Fitting a helical minibinder to a bacterial Fido domain

The site on this bacterial Fido domain-containing protein posed a problem of mixed chemistry. Its helices offered nonpolar side chains interspersed with charged and polar ones, so a binder had to cover greasy surface without burying charges that lacked a partner. All structures and outcomes described here were computed, and none was tested experimentally.

Target sequence: MQPKFLTIDQVIALHKLQIDKFGGSHGVKDDGLLLSALAQPESGFGEECFHKDLYEMAATYLSHLVKNHAFHDGNKRIAALTASVFLQVNGLKVTADEDEFEKLVLDAAQSLKTKEEIADFFRKNTSPYPTIS

Starting binder sequence: MTKEELIEILKKMFGGNPELAENFLKLLEELVKLVAQFNFDDDEDLSEEERKKRKEKAREKFKEDMDDIMAELMKILLQIMEQQ

The two are predicted to dock like this:
């Protein structure tokens, strides 16, 4: 079964929800950077994906969104949310302690975590969840 | 939209399969919690105790908007599920 990836419109909608409820400036600062970040999780050669599992794909969402600064505000918030939504729609419930996950996001924003370290965090902090597709 | 109205919509949508409707609702509730979790300030000079207090205050405000947040997340989640 192929992973359900998120489209740019879906990520923009999630970002808008976050800004509407918690504040900040709306809007995409750079569409090209946003498209680039969202293309990375499904990138590959031919039909082979570079990322071998859902955890690597989620880490790629988080890492690129938090660093690319494609939105005016809420780049940390949307990076965390997008990675978590991706995992959960693909059958993996995020079980991480809130403070530990926040620290992961802050560290990733400062380039203090590699994608592999982020993927390992998700491997240790998820559990199977019944899919609904 | 109220939670009860959402449940009725989900029951209709999943053809009277209560297990699928309940699983979708649980997923939706978990995503609402994640939205509330990631409401932190980008300014990182705060102590962990101060950040905890701000999160708790933000979550109280978040509860006032819960039904609207669930409705918006439901639309996004359904769109994702209908892809491909």
């Amino acid at each position: 079964m192929q992973p359900k990836f998120l489209t740019i419109d879906q990520v923009i909608a999630l970002h808008k929800l976050q800004i509407d409820k918690f504040g900040g400036s709306h809007g995409v600062k750079d569409d090209g950077l946003l498209l680039s970040a969202l293309a990375q999780p499904e990138s590959g050669f031919g039909e082979e994906c570079f990322h071998k599992d859902l955890y690597e794909m989620a880490a790629t969402y988080l890492s690129h969104l938090v660093k690319n600064h494609a939105f005016h505000d809420g780049n940390k918030r949307i990076a965390a949310l997008t990675a978590s939504v991706f995992l959960q729609v693909n059958g993996l419930k995020v079980t991480a302690d809130e403070d530990e996950f926040e620290k992961l996001v802050l560290d990733a924003a400062q380039s203090l975590k590699t994608k592999e370290e982020i993927a390992d965090f998700f491997r240790k902090n998820t559990s199977p969840y019944p899919t609904i597709s | 939209m109220t939670k009860e109205e959402l449940i009725e919509i989900l029951k209709k949508m999943f053809g009277g399969n209560p297990e699928l409707a309940e699983n979708f609702l649980k997923l939706l509730e978990e995503l609402v919690k994640l939205v509330a979790q990631f409401n932190f300030d980008d300014d990182e000079d705060l102590s962990e105790e101060e950040r905890k207090k701000r999160k708790e205050k933000a979550r109280e405000k978040f509860k006032e908007d819960m039904d609207d947040i669930m409705a918006e997340l439901m639309k996004i989640l359904l769109q994702i599920m209908e892809q491909q």

The 84-residue binder met the target mainly through its second and third helices and the loop between them. Each variant was built on the best design so far, the incumbent, and compared with it. Mutations always refer to the binder.

The first variant combined K26D and Q37N in helix 2 with I69K and I76L in helix 3, and it ranked worse. Previously, K26 had hydrogen-bonded to target Y129 through the backbone, Q37 had rested against target E98, and the isoleucines had covered target A13, L14, L17 and K21. The variant could not be placed on the target with confidence. Putting a lysine beside target L17 and K21 may have been costly, but no mutation could be singled out.

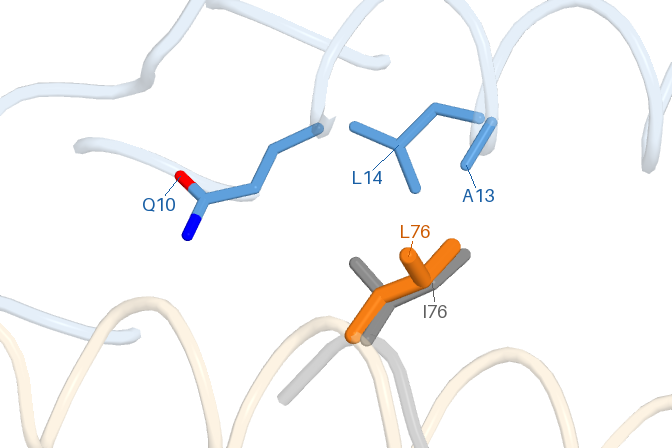
I76L near target Q10, A13 and L14, with the old side chain gray, the new one orange and target residues blue. Only one of the repeated predictions is pictured each time, with dashes for its possible hydrogen bonds; only those that persist from model to model count as bonds in the text.

L20K, in helix 2, left the ranking about the same. The leucine had only grazed target I132, and the lysine found no lasting partner. Binder N23 also left target P130, apparently at little cost.

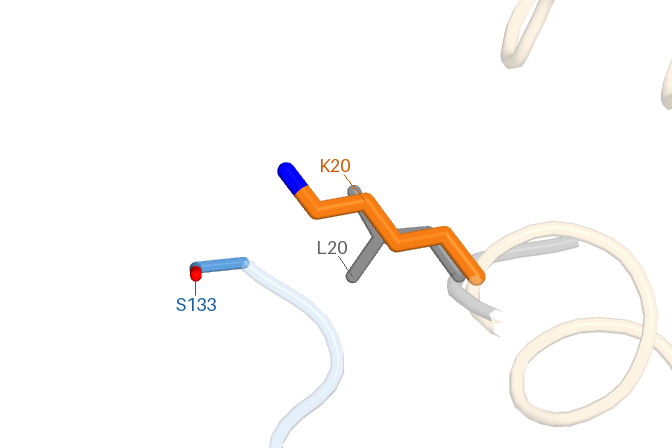
L20K with target S133.

N23R, a turn further along, also ranked level with the incumbent. Arginine lay against target P130 as asparagine had, and binder F14 picked up target I132. The added charge made no salt bridge.

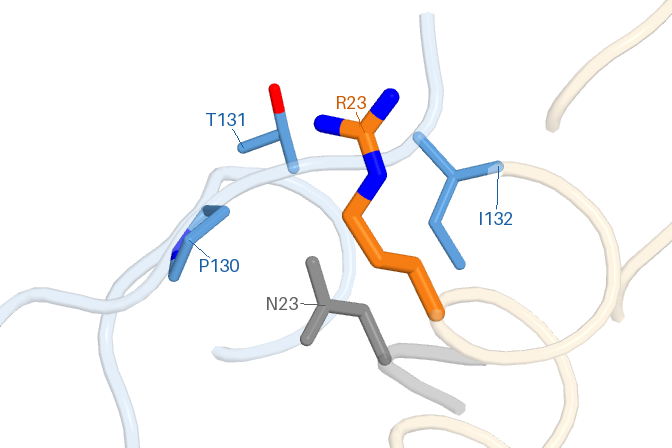
N23R with target P130, T131 and I132.

Pairing N39A in the connecting loop with Q84F at the C-terminus made no appreciable difference. Alanine kept the contact with target F22. At the terminus, a faint touch on target Q2 gave way to packing against target K4, while binder Q83 lost its hydrogen bond to the target F5 backbone.

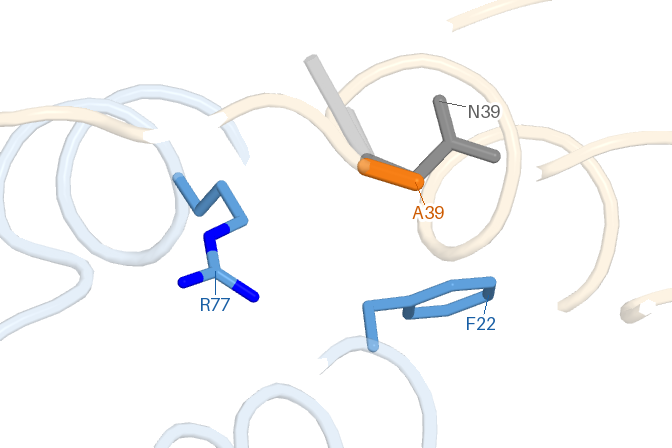
N39A with target F22 and R77.

K26W and Q37H, both in helix 2, were expected neither to help nor to hurt. Tryptophan traded the backbone hydrogen bond with target Y129 for packing on target K93. Histidine stayed against target E98 and added hydrogen bonds to target D99 and E102. Such bonds must replace ones made with water, which may explain why they brought no net gain.

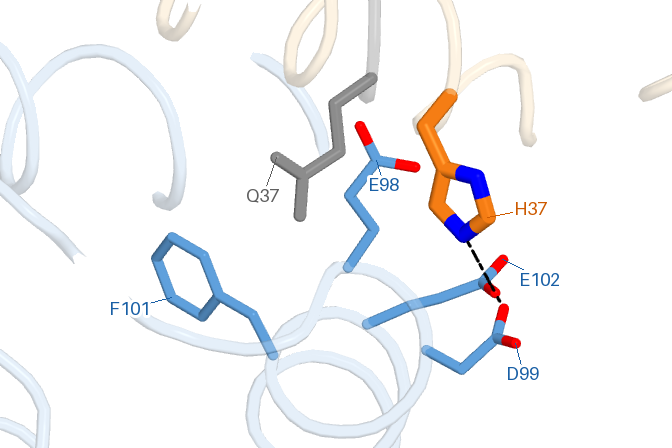
Q37H with target E98, D99, F101 and E102.

With F38L, near the end of helix 2, the ranking held steady. Phenylalanine had spanned target R77, A80 and F101, whereas leucine retained only A80. The aromatic ring therefore seemed dispensable.

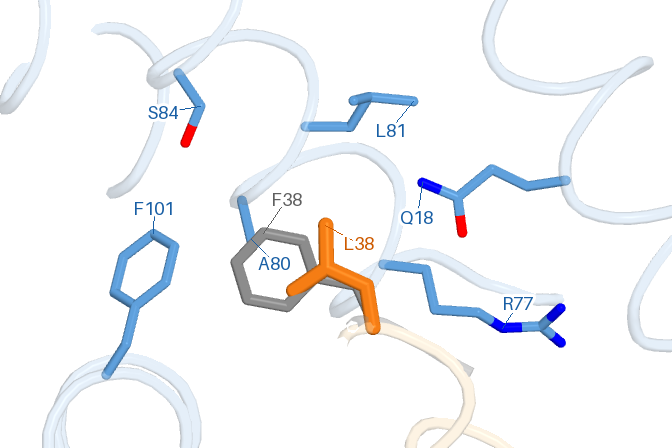
F38L with target Q18, R77, A80, L81, S84 and F101.

Q84H ranked about the same as the incumbent. Glutamine had scarcely reached target Q2, and histidine made no persistent contact, as might be expected of a loosely held chain end.

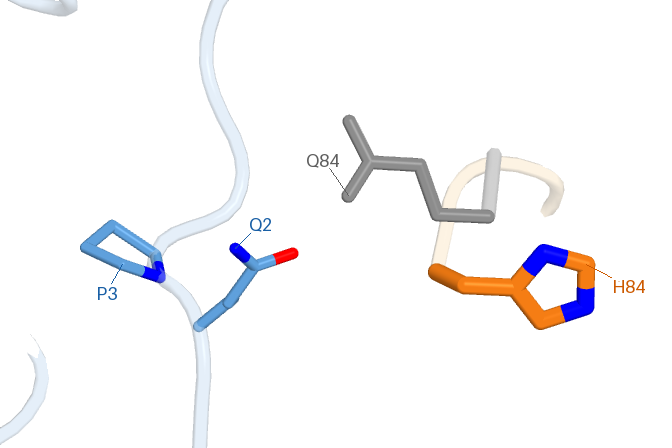
Q84H with target Q2 and P3.

L20Q ranked better and became the incumbent. Glutamine held no steady contact in place of leucine's glancing one with target I132. Elsewhere in helix 2, binder E30, L34 and F38 gained packing on target Y129, V85 and S84, respectively, while other contacts lapsed. A neutral polar group may have suited this exposed edge, but the contacts did not explain why glutamine helped when lysine had not.

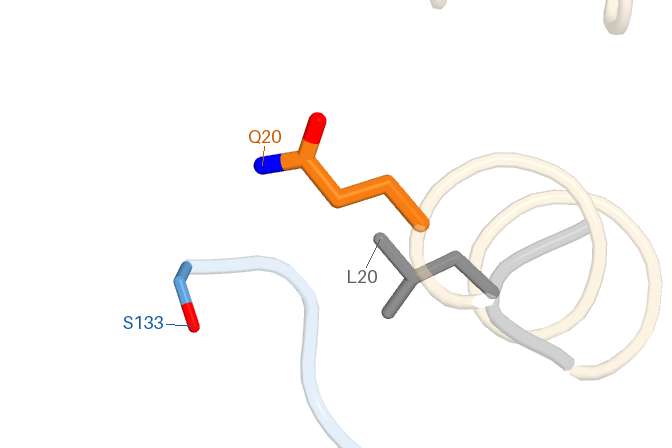
L20Q with target S133.

K61W and I76T, both in helix 3, ranked far worse. Tryptophan packed against target K21 and F22, where lysine had hardly reached K21. Isoleucine had covered target Q10, A13 and L14, but the smaller, more polar threonine kept only L14. The salt bridge from binder E30 to target K93 also disappeared. Thinner nonpolar cover at position 76 was a plausible cause, although the tryptophan could have contributed.

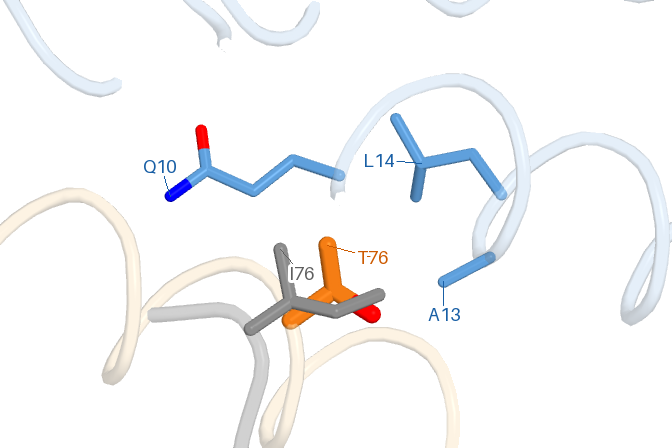
I76T with target Q10, A13 and L14.

I80L, late in helix 3, produced no real change in rank. Leucine preserved the packing on target L6, Q10 and V89, and met target K4 through a backbone hydrogen bond instead of packing. This patch appeared to accept either branched hydrocarbon.

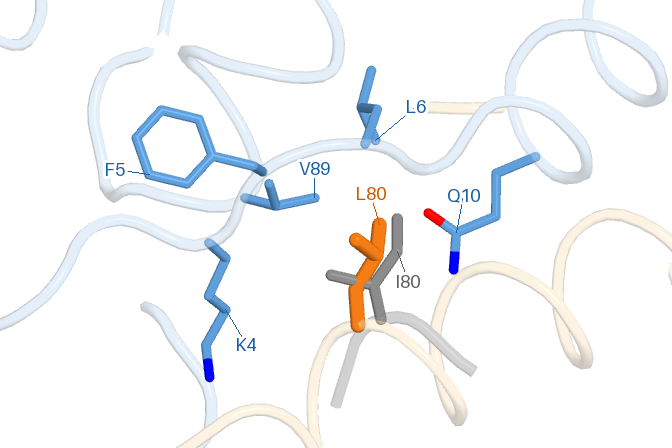
I80L with target K4, F5, L6, Q10 and V89.

L34M, in helix 2, was expected to hurt. Leucine had sat on target S84 and V85, while methionine kept S84 but exchanged V85 for V94. Binder E30 lost its hold on target K93 and Y129. The longer, more flexible side chain may have disturbed how the helix was seated.

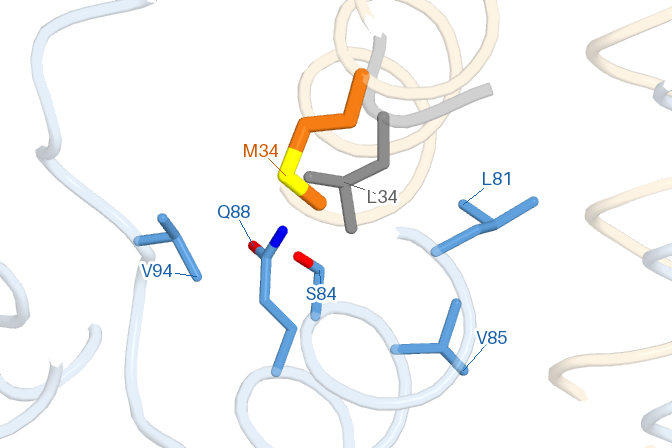
L34M with target L81, S84, V85, Q88 and V94.

F24A with V35Q, again in helix 2, ranked worse. Alanine gave up phenylalanine's packing on target I132 and only brushed target Q88. Glutamine at 35 lay against target Q18, F22 and L81, but lost valine's contact with target L17 and the backbone hydrogen bond to Q18. Removing a ring and placing an amide on a largely nonpolar surface could each have been costly.

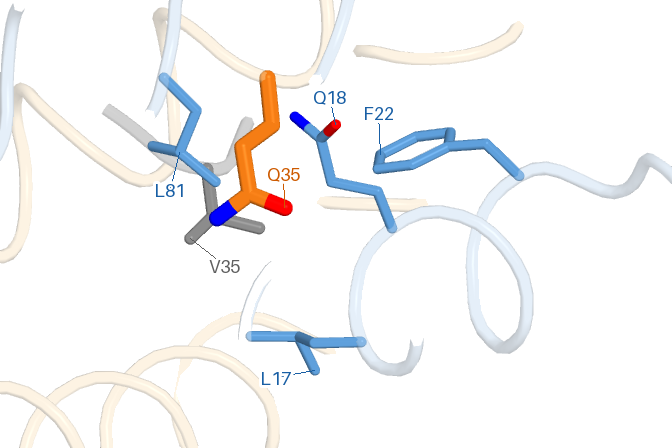
V35Q with target L17, Q18, F22 and L81.

The loop mutations N39A and F40A together ranked below the incumbent. Position 39 still touched target F22, but alanine at 40 reached none of phenylalanine's partners, target K76, R77, E102 and V105. Since N39A had been tolerated in another pairing, F40A was the likelier cause. A ring can pack against the hydrocarbon stems of charged side chains, which a methyl group would struggle to reach.

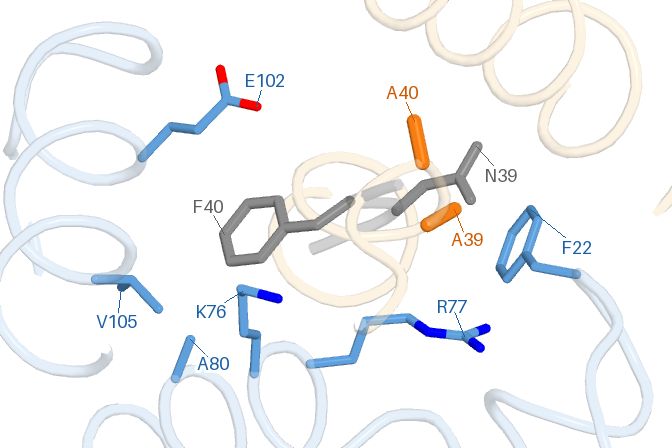
F40A and N39A with target F22, K76, R77, A80, E102 and V105.

E30D, L31V and V35M in helix 2, together with M81V in helix 3, ranked better, and all were carried forward. Aspartate kept the salt bridge to target K93 and added hydrogen bonds to target Q88 and Y129. V31 stayed on target V85 but released Q88. M35 retained valine's contacts and added packing on target Q18, without the polar amide tried there earlier. V81 remained against target I132 and gained a backbone hydrogen bond to target K4. The fit may have tightened, though the credit could not be divided.

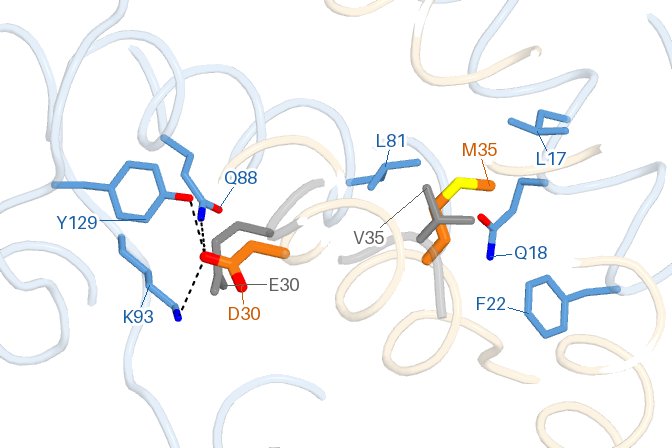
V35M and E30D with target L17, Q18, F22, L81, Q88, K93 and Y129.

A variant carrying F14Y, L34I, F40K and I76L ranked worse. Tyrosine, in helix 1, lost phenylalanine's contact with target I132. I34 and L76 kept their predecessors' partners and added target L81 and Q10, respectively. Lysine at 40 abandoned the ring's broad packing and merely skimmed target R77. A positive charge beside target K76 and R77 seemed a poor match, although its effect was not isolated.

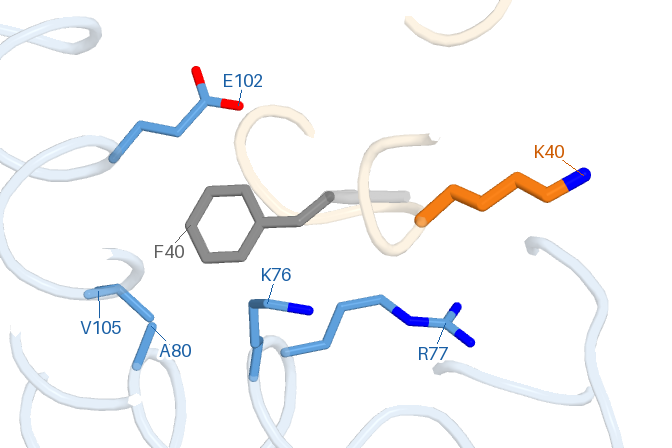
F40K with target K76, R77, A80, E102 and V105.

F38V in helix 2 with F62E in helix 3 ranked far better and became the incumbent. Valine still packed on target A80, L81 and F101, while giving up target S84 and a backbone hydrogen bond to target Q18. Glutamate all but withdrew from target K21 and F22, which F62 had covered, and binder M35 and A36 now met F22. Removing both rings may have let helix 2 settle closer. Because F38L alone had been neutral, shrinking position 38 was not a sufficient explanation.

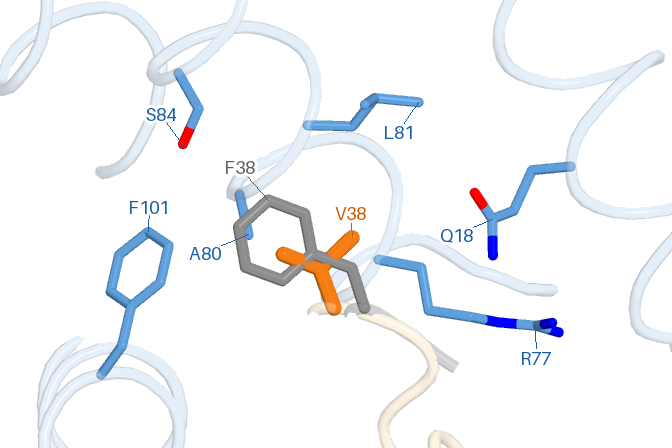
F38V with target Q18, R77, A80, L81, S84 and F101.

That design was the best overall. It carried L20Q, E30D, L31V, V35M, F38V, F62E and M81V, had a confidently predicted interface, and ranked far better than the start.

Final binder sequence: MTKEELIEILKKMFGGNPEQAENFLKLLEDVVKLMAQVNFDDDEDLSEEERKKRKEKAREKEKEDMDDIMAELMKILLQIVEQQ

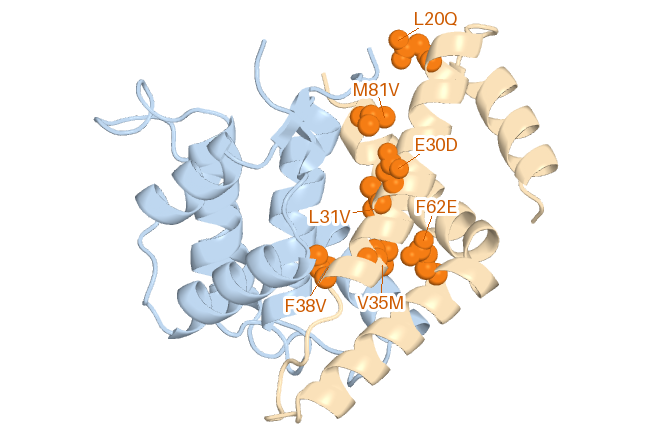
The final complex, with the target pale blue, the binder pale orange and side chains that differ from the start as orange spheres.

The predictions favored a nonpolar core of modest-sized side chains. Binder V31, L34, M35 and V38 covered target L17, F22, A80, L81, S84, V85 and F101, while I69, L73, I76 and I80 followed target L6, A13, L14, L17 and V89. Phenylalanine was the favored residue at binder position 40, against target K76 and V105, and at 14 and 24, against target I132, though these were changed only in combinations. Around this core, the preferred design matched charges, with binder D30 facing target K93, D42 facing target R77, and R51, K55 and R59 facing the target's acidic E98, D99 and E102. Glutamine was favored at binder position 20, and the large rings at 38 and 62 were better replaced as a pair.

The predictions argued against methionine at binder position 34 and, less directly, against alanine or lysine at 40, glutamine at 35, lysine at 69 and threonine at 76. Extra contacts at the rim did not reliably help, so the favored approach was to fit the nonpolar core closely while preserving the charge pairs around it.